The target is carbon monoxide dehydrogenase from Chloroflexota.

Target sequence: MKLNGAVNVSAPREEVWQLFMDPTQLCRVVPGCEQAQRVDDTHYEALLAVKIQFMTIRARAHGTLLEAREPDHLVAEMVGEPLAMAGAFRAHLVVDLIPISMTGGTEVRYTIELSMLGRLASLGEAIIRATANRLASQFAANVAQLFSAQAQEPGQR

Starting nanobody (VHH) sequence: DVQLVESGGGLVQAGGSLRLSCAASGFTLSSYGVYWGRQAPGKGREWVSDISRGGDYTYYASSVKGRFTISRDNAKNTLYLQMNNLKPEDTALYYCVKMEFSWTGMTEVWGQGTQVTVSS

Predicted complex (target, then binder):
């Protein structure tokens, strides 16, 4: 299953890039992320709690950074294992950061290719697609709000 | 080598019962996500039931809930599926499935399966 989206943020690409390279900051905008940490230069671990319909699925996720062309292009893979049931999910993420020259901001374009195994796959395509769309929309909103709040605070650059 | 060997299938009349076993070798059953699945003739694979690694929780597909009971014997490294009140719709190849993970992938390791045939 493939999802596409974009969100405009008021920060330059270099600041947005640092969000994607820092698993702790990225965790703040990923819906359901409870904690995340770097294992090494290309590997990350996270704990996720994702709502699907009427249940919350808690999972341990392993992320791999496959390609990083700072400050404008990255490719990552994430594999998640539910803690309490037999299942798995895999997400292939492509992110492009495109400058918006009129504002100095950034357009964040993303493509997510998602697949599932076990009990997660048994939920059916319609439920999975609806959940994935909701999570992608929340992610986009969180990213936009993060950089909007950062621009409003009296911060040092 | 990782192996999953199912047994206990057969031909049974509607309303009857069967108990399936999945003997695991090459790994510790309680340390991995393992589930019962089935594939009916001409249909896709279907998740049926799993049990949490700690054993505290069991899960069932809506089509079998109340009729099937999953259990695990850690000392024998064996997963069980007690199937009661069998219906012709339960006719399928039943197998246990182990989840395997790497940094970039996930796969399923399937047993060979045991045939369950429910006649009306």
């Amino acid at each position: 299953m493939k999802l596409n989206g974009a969100v405009n943020v008021s920060a330059p690409r270099e600041e947005v890039w640092q969000l994607f390279m820092d698993p702790t900051q990225l965790c703040r905008v990923v819906p359901g992320c409870e904690q995340a940490q770097r294992v090494d230069d290309t590997h990350y671990e996270a704990l996720l709690a994702v709502k699907i319909q009427f249940m919350t699925i808690r999972a341990r996720a392993h992320g791999t950074l496959l390609e990083a062309r700072e400050p404008d292009h990255l490719v990552a893979e994430m594999v998640g294992e539910p803690l309490a049931m037999a299942g798995a999910f895999r997400a292939h993420l492509v992110v492009d950061l495109i400058p918006i020259s009129m504002t100095g901001g950034t357009e964040v374009r993303y493509t997510i290719e998602l697949s599932m195994l076990g009990r997660l796959a048994s939920l059916g395509e319609a439920i999975i697609r609806a959940t994935a769309n909701r999570l992608a929309s929340q992610f986009a909103a969180n990213v936009a709000q993060l950089f909007s709040a950062q621009a409003q605070e009296p911060g040092q650059r | 080598d990782v192996q999953l060997v199912e047994s206990g299938g057969g031909l049974v009349q509607a309303g009857g019962s069967l108990r399936l076993s999945c003997a695991a070798s090459g790994f510790t059953l309680s340390s991995y996500g393992v589930y019962w699945g089935r594939q009916a003739p001409g249909k896709g694979r279907e998740w049926v039931s799993d049990i949490s690694r700690g054993g505290d929780y069991t899960y069932y597909a809506s089509s079998v809930k109340g009729r099937f009971t999953i259990s695990r014997d850690n000392a024998k490294n064996t997963l069980y599926l007690q199937m009661n009140n069998l219906k012709p719709e339960d006719t399928a190849l039943y197998y246990c499935v182990k989840m395997e993970f790497s940094w970039t992938g996930m796969t399923e390791v399937w047993g060979q399966g045991t045939q369950v045939t429910v006649s009306s």

All structures and changes in binding described here come from computational modelling, and none has been measured.

## Step 1: R53→K

What happens with R53→K in the binder's CDR2 (numbering is sequential along each chain)?

Prediction: The modelled interface improves. R53 forms a salt bridge with target E81 and hydrogen bonds to the backbone of target P82 and L83. Lysine keeps only the salt bridge, which suggests that the charge pairing matters more here than the backbone bonds. K53 enters the working design.

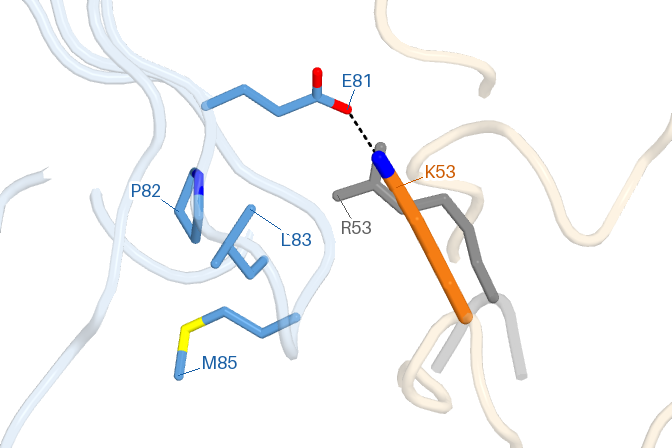
R53→K is shown with the old side chain in gray, the new one in orange, and target E81, P82, L83 and M85 in blue. Dashes in these pictures mark polar contacts in a single prediction; the discussion ignores those that don't recur across predictions.

## Step 2: Y59→K

How does the complex respond to Y59→K, also in CDR2?

Prediction: The substitution is predicted to destabilize the complex severely. Y59 rests against target M85 and R119, whereas the lysine variant cannot be placed reliably on the target. Losing the ring and bringing a positive charge near R119 could both contribute. The working design keeps Y59.

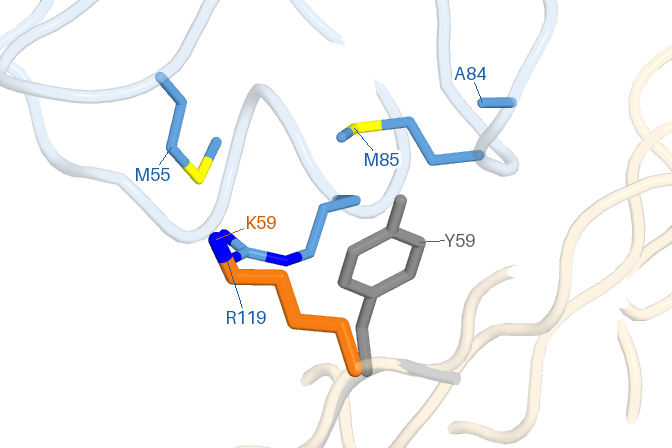
Y59→K is overlaid on the working design's pose, beside target M55, A84, M85 and R119.

## Step 3: Y35→M + W103→M

What follows when Y35→M + W103→M replaces aromatic residues in CDR1 and CDR3?

Prediction: The modelled interaction gets much weaker. Binder Y35 lies against target A86 and G118, while W103 covers target V39, H43, H62 and G63 and makes a backbone hydrogen bond to T64. The variant has no dependable pose. Flexible methionines may be poor substitutes for broad rings, but this step cannot separate their effects. Neither is kept.

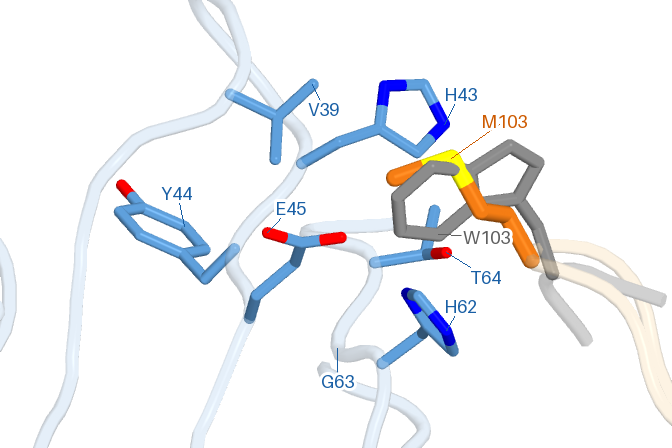
W103→M appears with target residues including V39, H43, H62 and T64.

## Step 4: G105→R + E108→D

What is the effect of G105→R + E108→D within CDR3?

Prediction: The pair is computed to be highly unfavorable. Beforehand, G105 only grazes target V79 and E108 lies against target L117; afterwards, the binder's placement is uncertain. Arginine may be too bulky, or the shorter aspartate may fall short of L117. Both substitutions are dropped.

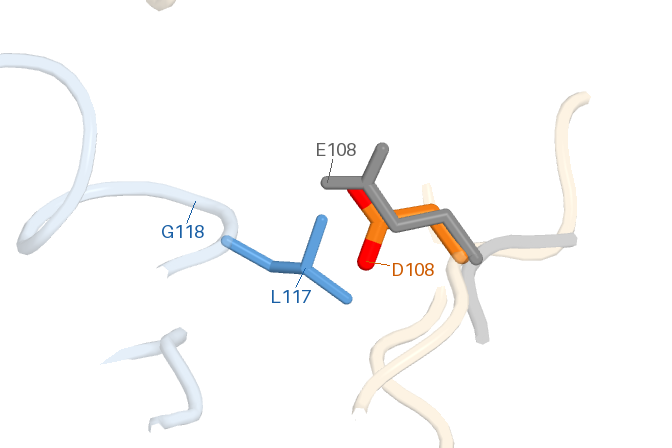
E108→D is superimposed on the working design's pose, near target L117 and G118.

## Step 5: G105→S

How does G105→S fare in the same loop?

Prediction: This variant is predicted to bind better. Serine, like glycine, just brushes target V79, and elsewhere binder M99 loses its contact with target A88. These contacts do not explain the gain, though serine may make the loop less flexible while adding little bulk. S105 is carried forward.

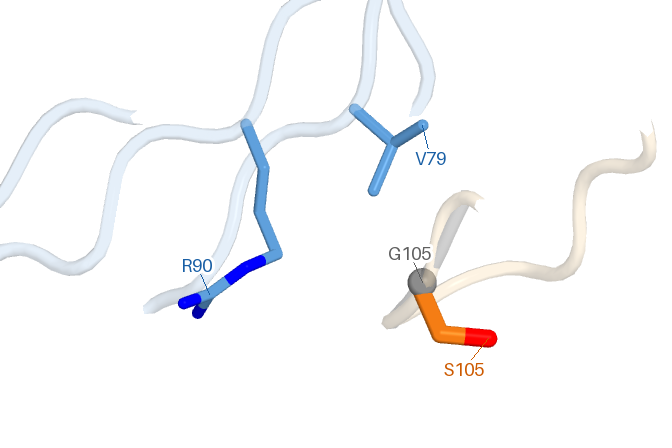
G105→S is drawn with target V79 and R90.

## Step 6: G33→S

What does the same exchange do in CDR1, as G33→S?

Prediction: The modelled interface deteriorates. G33 has only marginal contact with target E81 and A86, while serine hydrogen bonds to E81 and sits against A86. The added contacts do not account for the loss, although crowding or the cost of burying polar groups might. G33 stays.

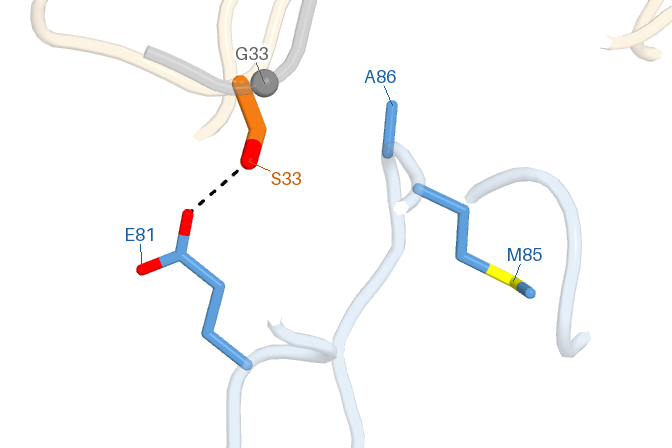
G33→S is seen beside target E81, M85 and A86.

## Step 7: S102→T

What comes of adding a methyl group to CDR3 through S102→T?

Prediction: The modelled interaction is essentially unchanged. Either residue barely reaches target V79, so the extra methyl probably has little to engage. The working design retains S102.

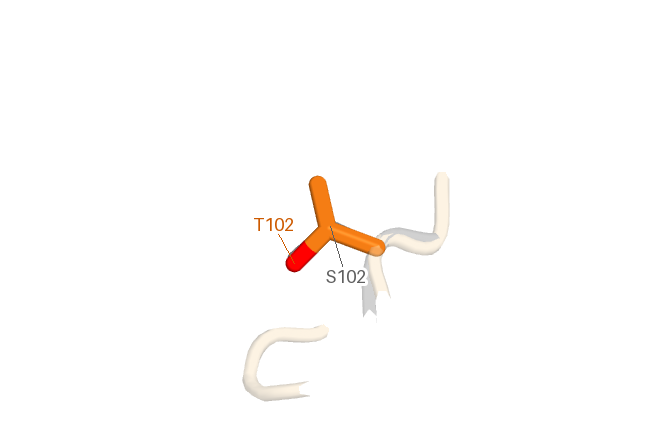
S102→T is shown with no target residue near enough to be drawn.

## Step 8: M99→L

How does M99→L, an exchange of hydrophobic residues in CDR3, affect the complex?

Prediction: Leucine is predicted to stabilize the complex. It preserves methionine's contacts with target G87 and L117 and also reaches A86. Its branched, less flexible side chain may fit this nonpolar patch more snugly. L99 joins the working design.

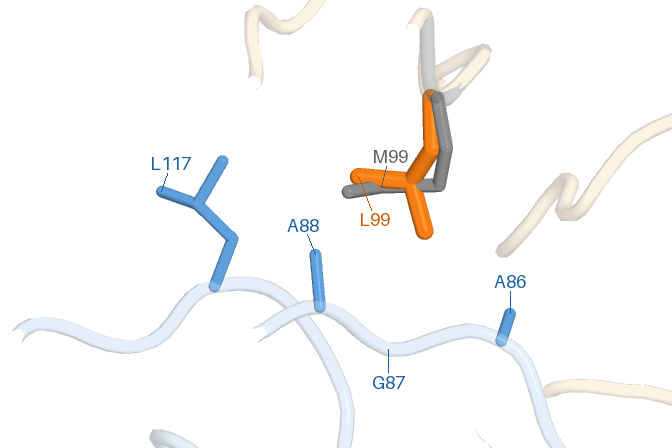
M99→L appears alongside target A86, G87, A88 and L117.

## Step 9: Y57→E + T107→S

What results from Y57→E + T107→S, in CDR2 and CDR3 respectively?

Prediction: The modelled interaction gets stronger. Both positions remain peripheral, with 57 skimming target A84 and 107 skimming target L117. Binder D50 gains packing against target M85, and binder Y59 trades a hydrogen bond to the backbone of target A84 for packing against that residue. The benefit may thus be indirect, and neither substitution can be credited alone. Both are carried forward.

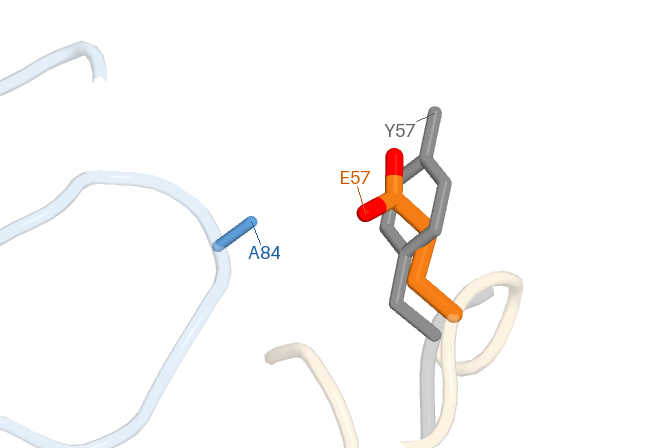
Y57→E is pictured next to target A84.

## Step 10: Y35→Q

What happens when Y35→Q is the only substitution?

Prediction: The variant is predicted to bind far worse. The CDR1 tyrosine lies against target A86 and G118, and with glutamine no reliable pose emerges. Such small loop residues probably offer a shallow surface that a flat ring covers better than a flexible, polar amide. Y35 remains.

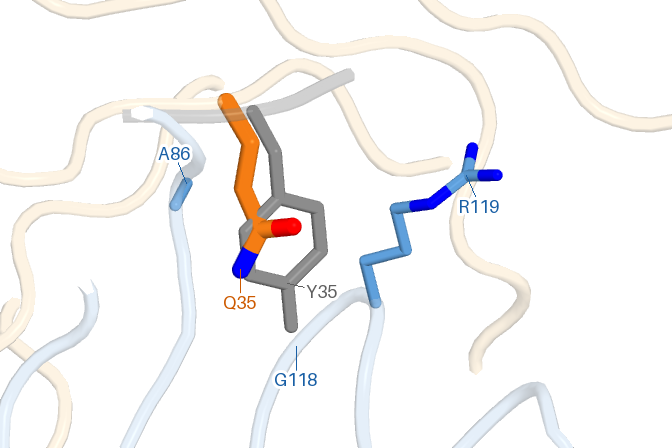
Y35→Q is displayed with target A86, G118 and R119.

## Step 11: T104→H

How does the interface respond to T104→H in CDR3?

Prediction: The substitution is computed to be unfavorable. T104 fits against target T64 and E77 and makes a backbone hydrogen bond to target R90. Histidine retains only the E77 contact, suggesting that its ring cannot settle on these strands as compact threonine does. T104 is kept.

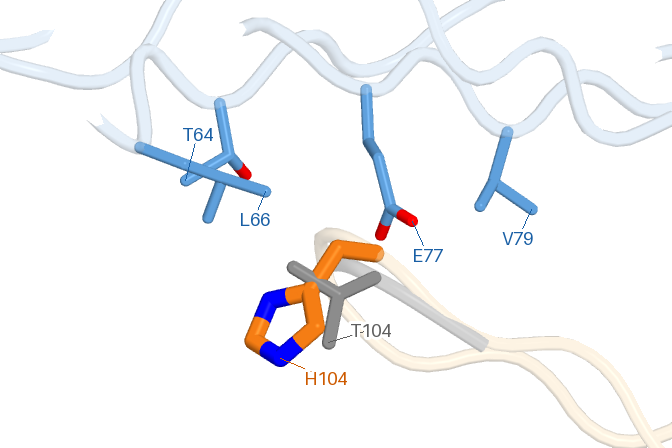
T104→H is shown near target T64, L66, E77 and V79.

## Step 12: Y35→T + S105→E

What does Y35→T + S105→E do across CDR1 and CDR3?

Prediction: The modelled interface deteriorates sharply. The pair removes the ring that meets target A86 and G118 and adds a charge where serine lightly touches target V79 and R90. No trustworthy pose results. Step 10 suggests that losing Y35 could be enough, leaving glutamate's share unknown. Neither substitution is adopted.

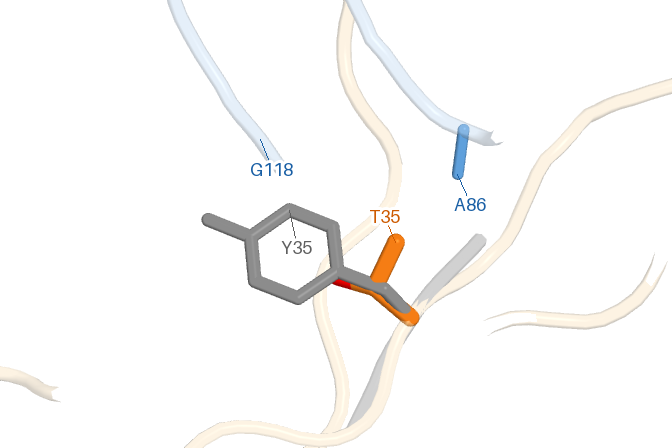
Y35→T is laid onto the working design's pose, with target A86 and G118.

## Step 13: T104→W

How does tryptophan fare in CDR3, with T104→W?

Prediction: The modelled interaction becomes much weaker. The backbone hydrogen bond to target R90 survives, but packing against target T64 and E77 disappears. Both histidine and tryptophan lose T64, and the larger ring costs more, which points to a site suited to a small side chain. The working design keeps T104.

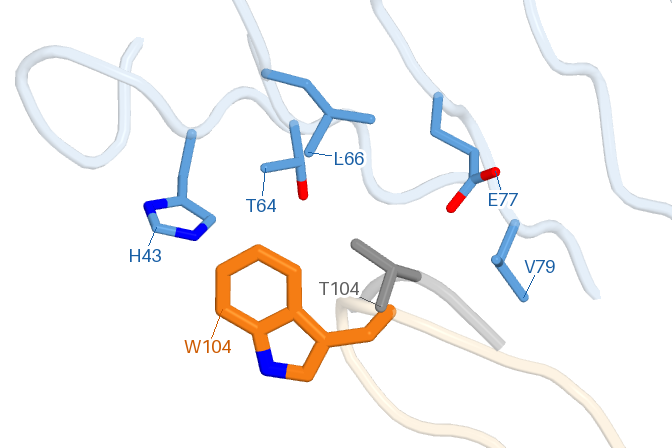
T104→W is drawn among target H43, T64, L66, E77 and V79.

## Step 14: S105→I

What changes when S105→I puts a branched hydrophobic residue into CDR3?

Prediction: Isoleucine is predicted to destabilize the complex greatly. Like serine, it hardly touches target V79 and R90, but its neighbors' contacts change. Binder F101 loses target A88 and binder T104 loses target E77, although binder W103 gains target Y44. Bulk here seems to disturb the seating of the loop, so S105 stays.

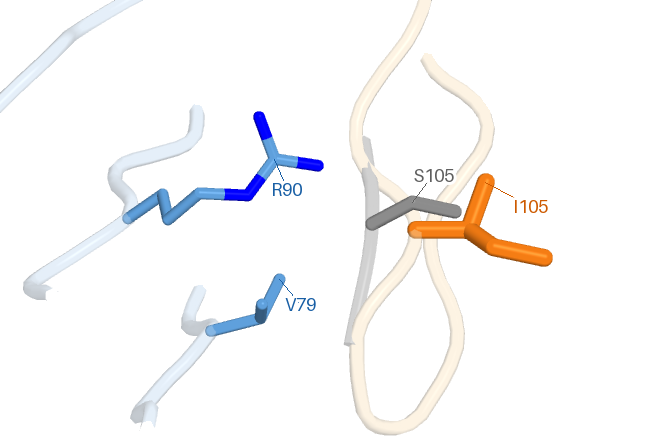
S105→I appears beside target V79 and R90.

## Step 15: Y59→I

What is the outcome of Y59→I in CDR2?

Prediction: This variant is predicted to bind worse. Y59 now lies against target A84 and M85, and isoleucine holds only M85. Binder S52 also loses its contact with target A84. Taken with step 2, this suggests that a nonpolar side chain partly replaces tyrosine but lacks the ring's reach. Y59 is retained.

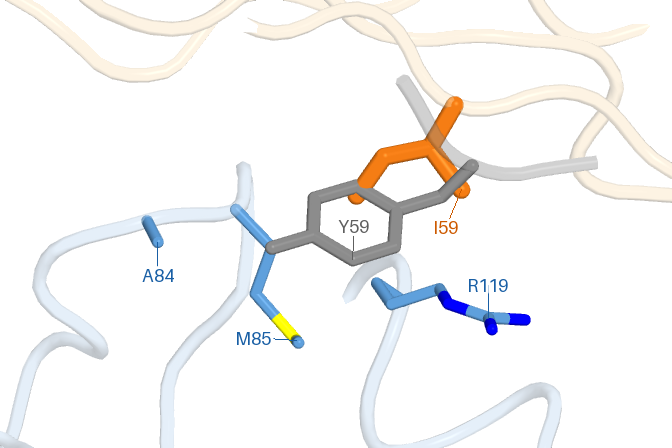
Y59→I is seen with target A84, M85 and R119.

## Step 16: W103→R

How does W103→R in CDR3 alter the interaction?

Prediction: The modelled interaction gets weaker. Tryptophan spans target V39, H43, H62 and G63, whereas arginine meets only H62, and binder T104 loses target E77. Arginine is long but apparently cannot cover these strands as the broad indole does. W103 stays in place.

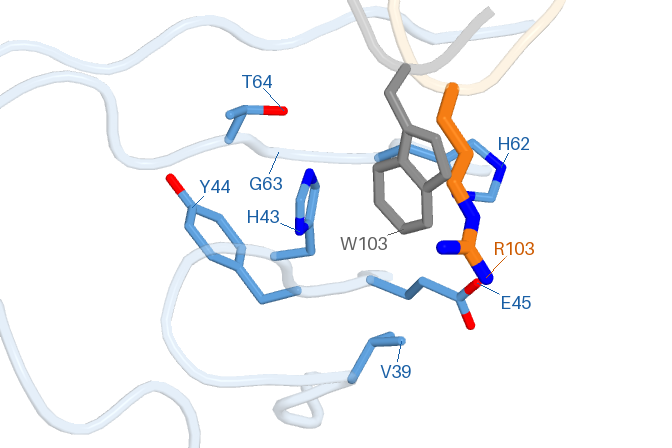
W103→R is pictured with target residues including V39, H43, E45 and H62.

## Step 17: W103→P

What does W103→P do at the same position?

Prediction: Proline is computed to be unfavorable. Tryptophan's broad packing gives way to glancing contact with target H62, T64 and V79, and binder T104 again loses target E77. Since arginine has a similar effect, the missing indole is a likelier cause than proline's backbone constraint. The working design keeps W103.

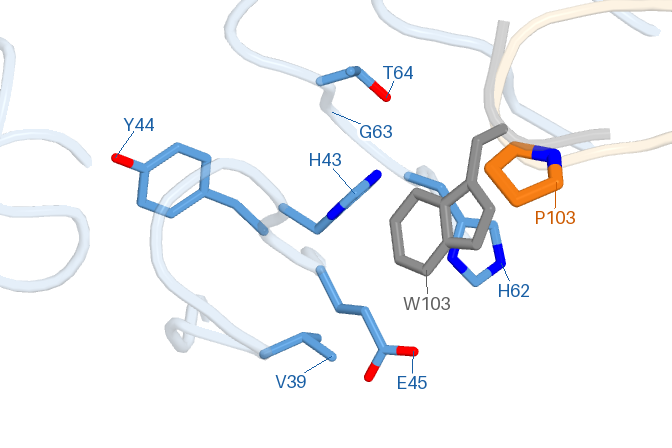
W103→P is shown with target residues including V39, H43, H62 and T64.

## The final design

The best design of the series is the working design from step 9, which carries R53→K + Y57→E + M99→L + G105→S + T107→S. It is predicted to bind far better than the start, and its interface is modelled with confidence.

Final sequence: DVQLVESGGGLVQAGGSLRLSCAASGFTLSSYGVYWGRQAPGKGREWVSDISKGGDETYYASSVKGRFTISRDNAKNTLYLQMNNLKPEDTALYYCVKLEFSWTSMSEVWGQGTQVTVSS

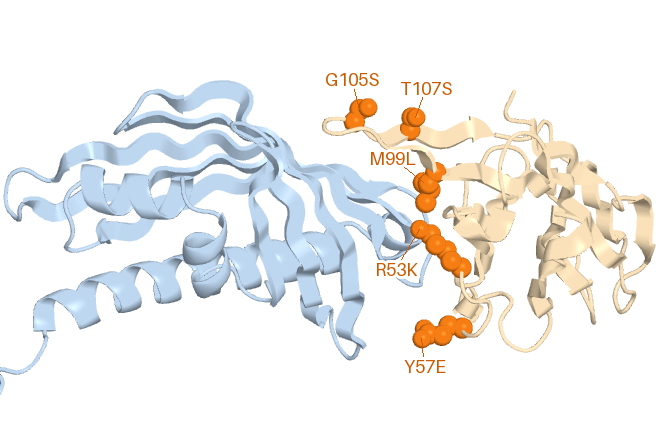
The whole final complex has the target in pale blue, the binder in pale orange, and the side chains that differ from the start as orange spheres.

## What this target wants from a binder

The predictions favor a CDR3 that spreads large hydrophobic side chains over the target's strands. Binder W103 covers target V39, H43, H62 and G63. Binder F101 meets target V79, E81 and A88, and binder M106 lies along target A88 to R90 and S115 to L117, though neither position is varied here. Between them, small residues are preferred: threonine at 104, whose backbone bonds to target R90, and serine at 105.

Against the target's loops, the model favors tyrosines at binder positions 35 and 59 and leucine at 99, with lysine at 53 pairing with nearby target E81. Binder W47, D50, S52 and E108 complete the interface, but no step isolates their contributions.

The predictions argue against replacing the rings at binder positions 35, 59 and 103, adding bulk at 104 or 105, or exchanging G33 for serine. As that last case shows, an added hydrogen bond does not guarantee a better modelled interface.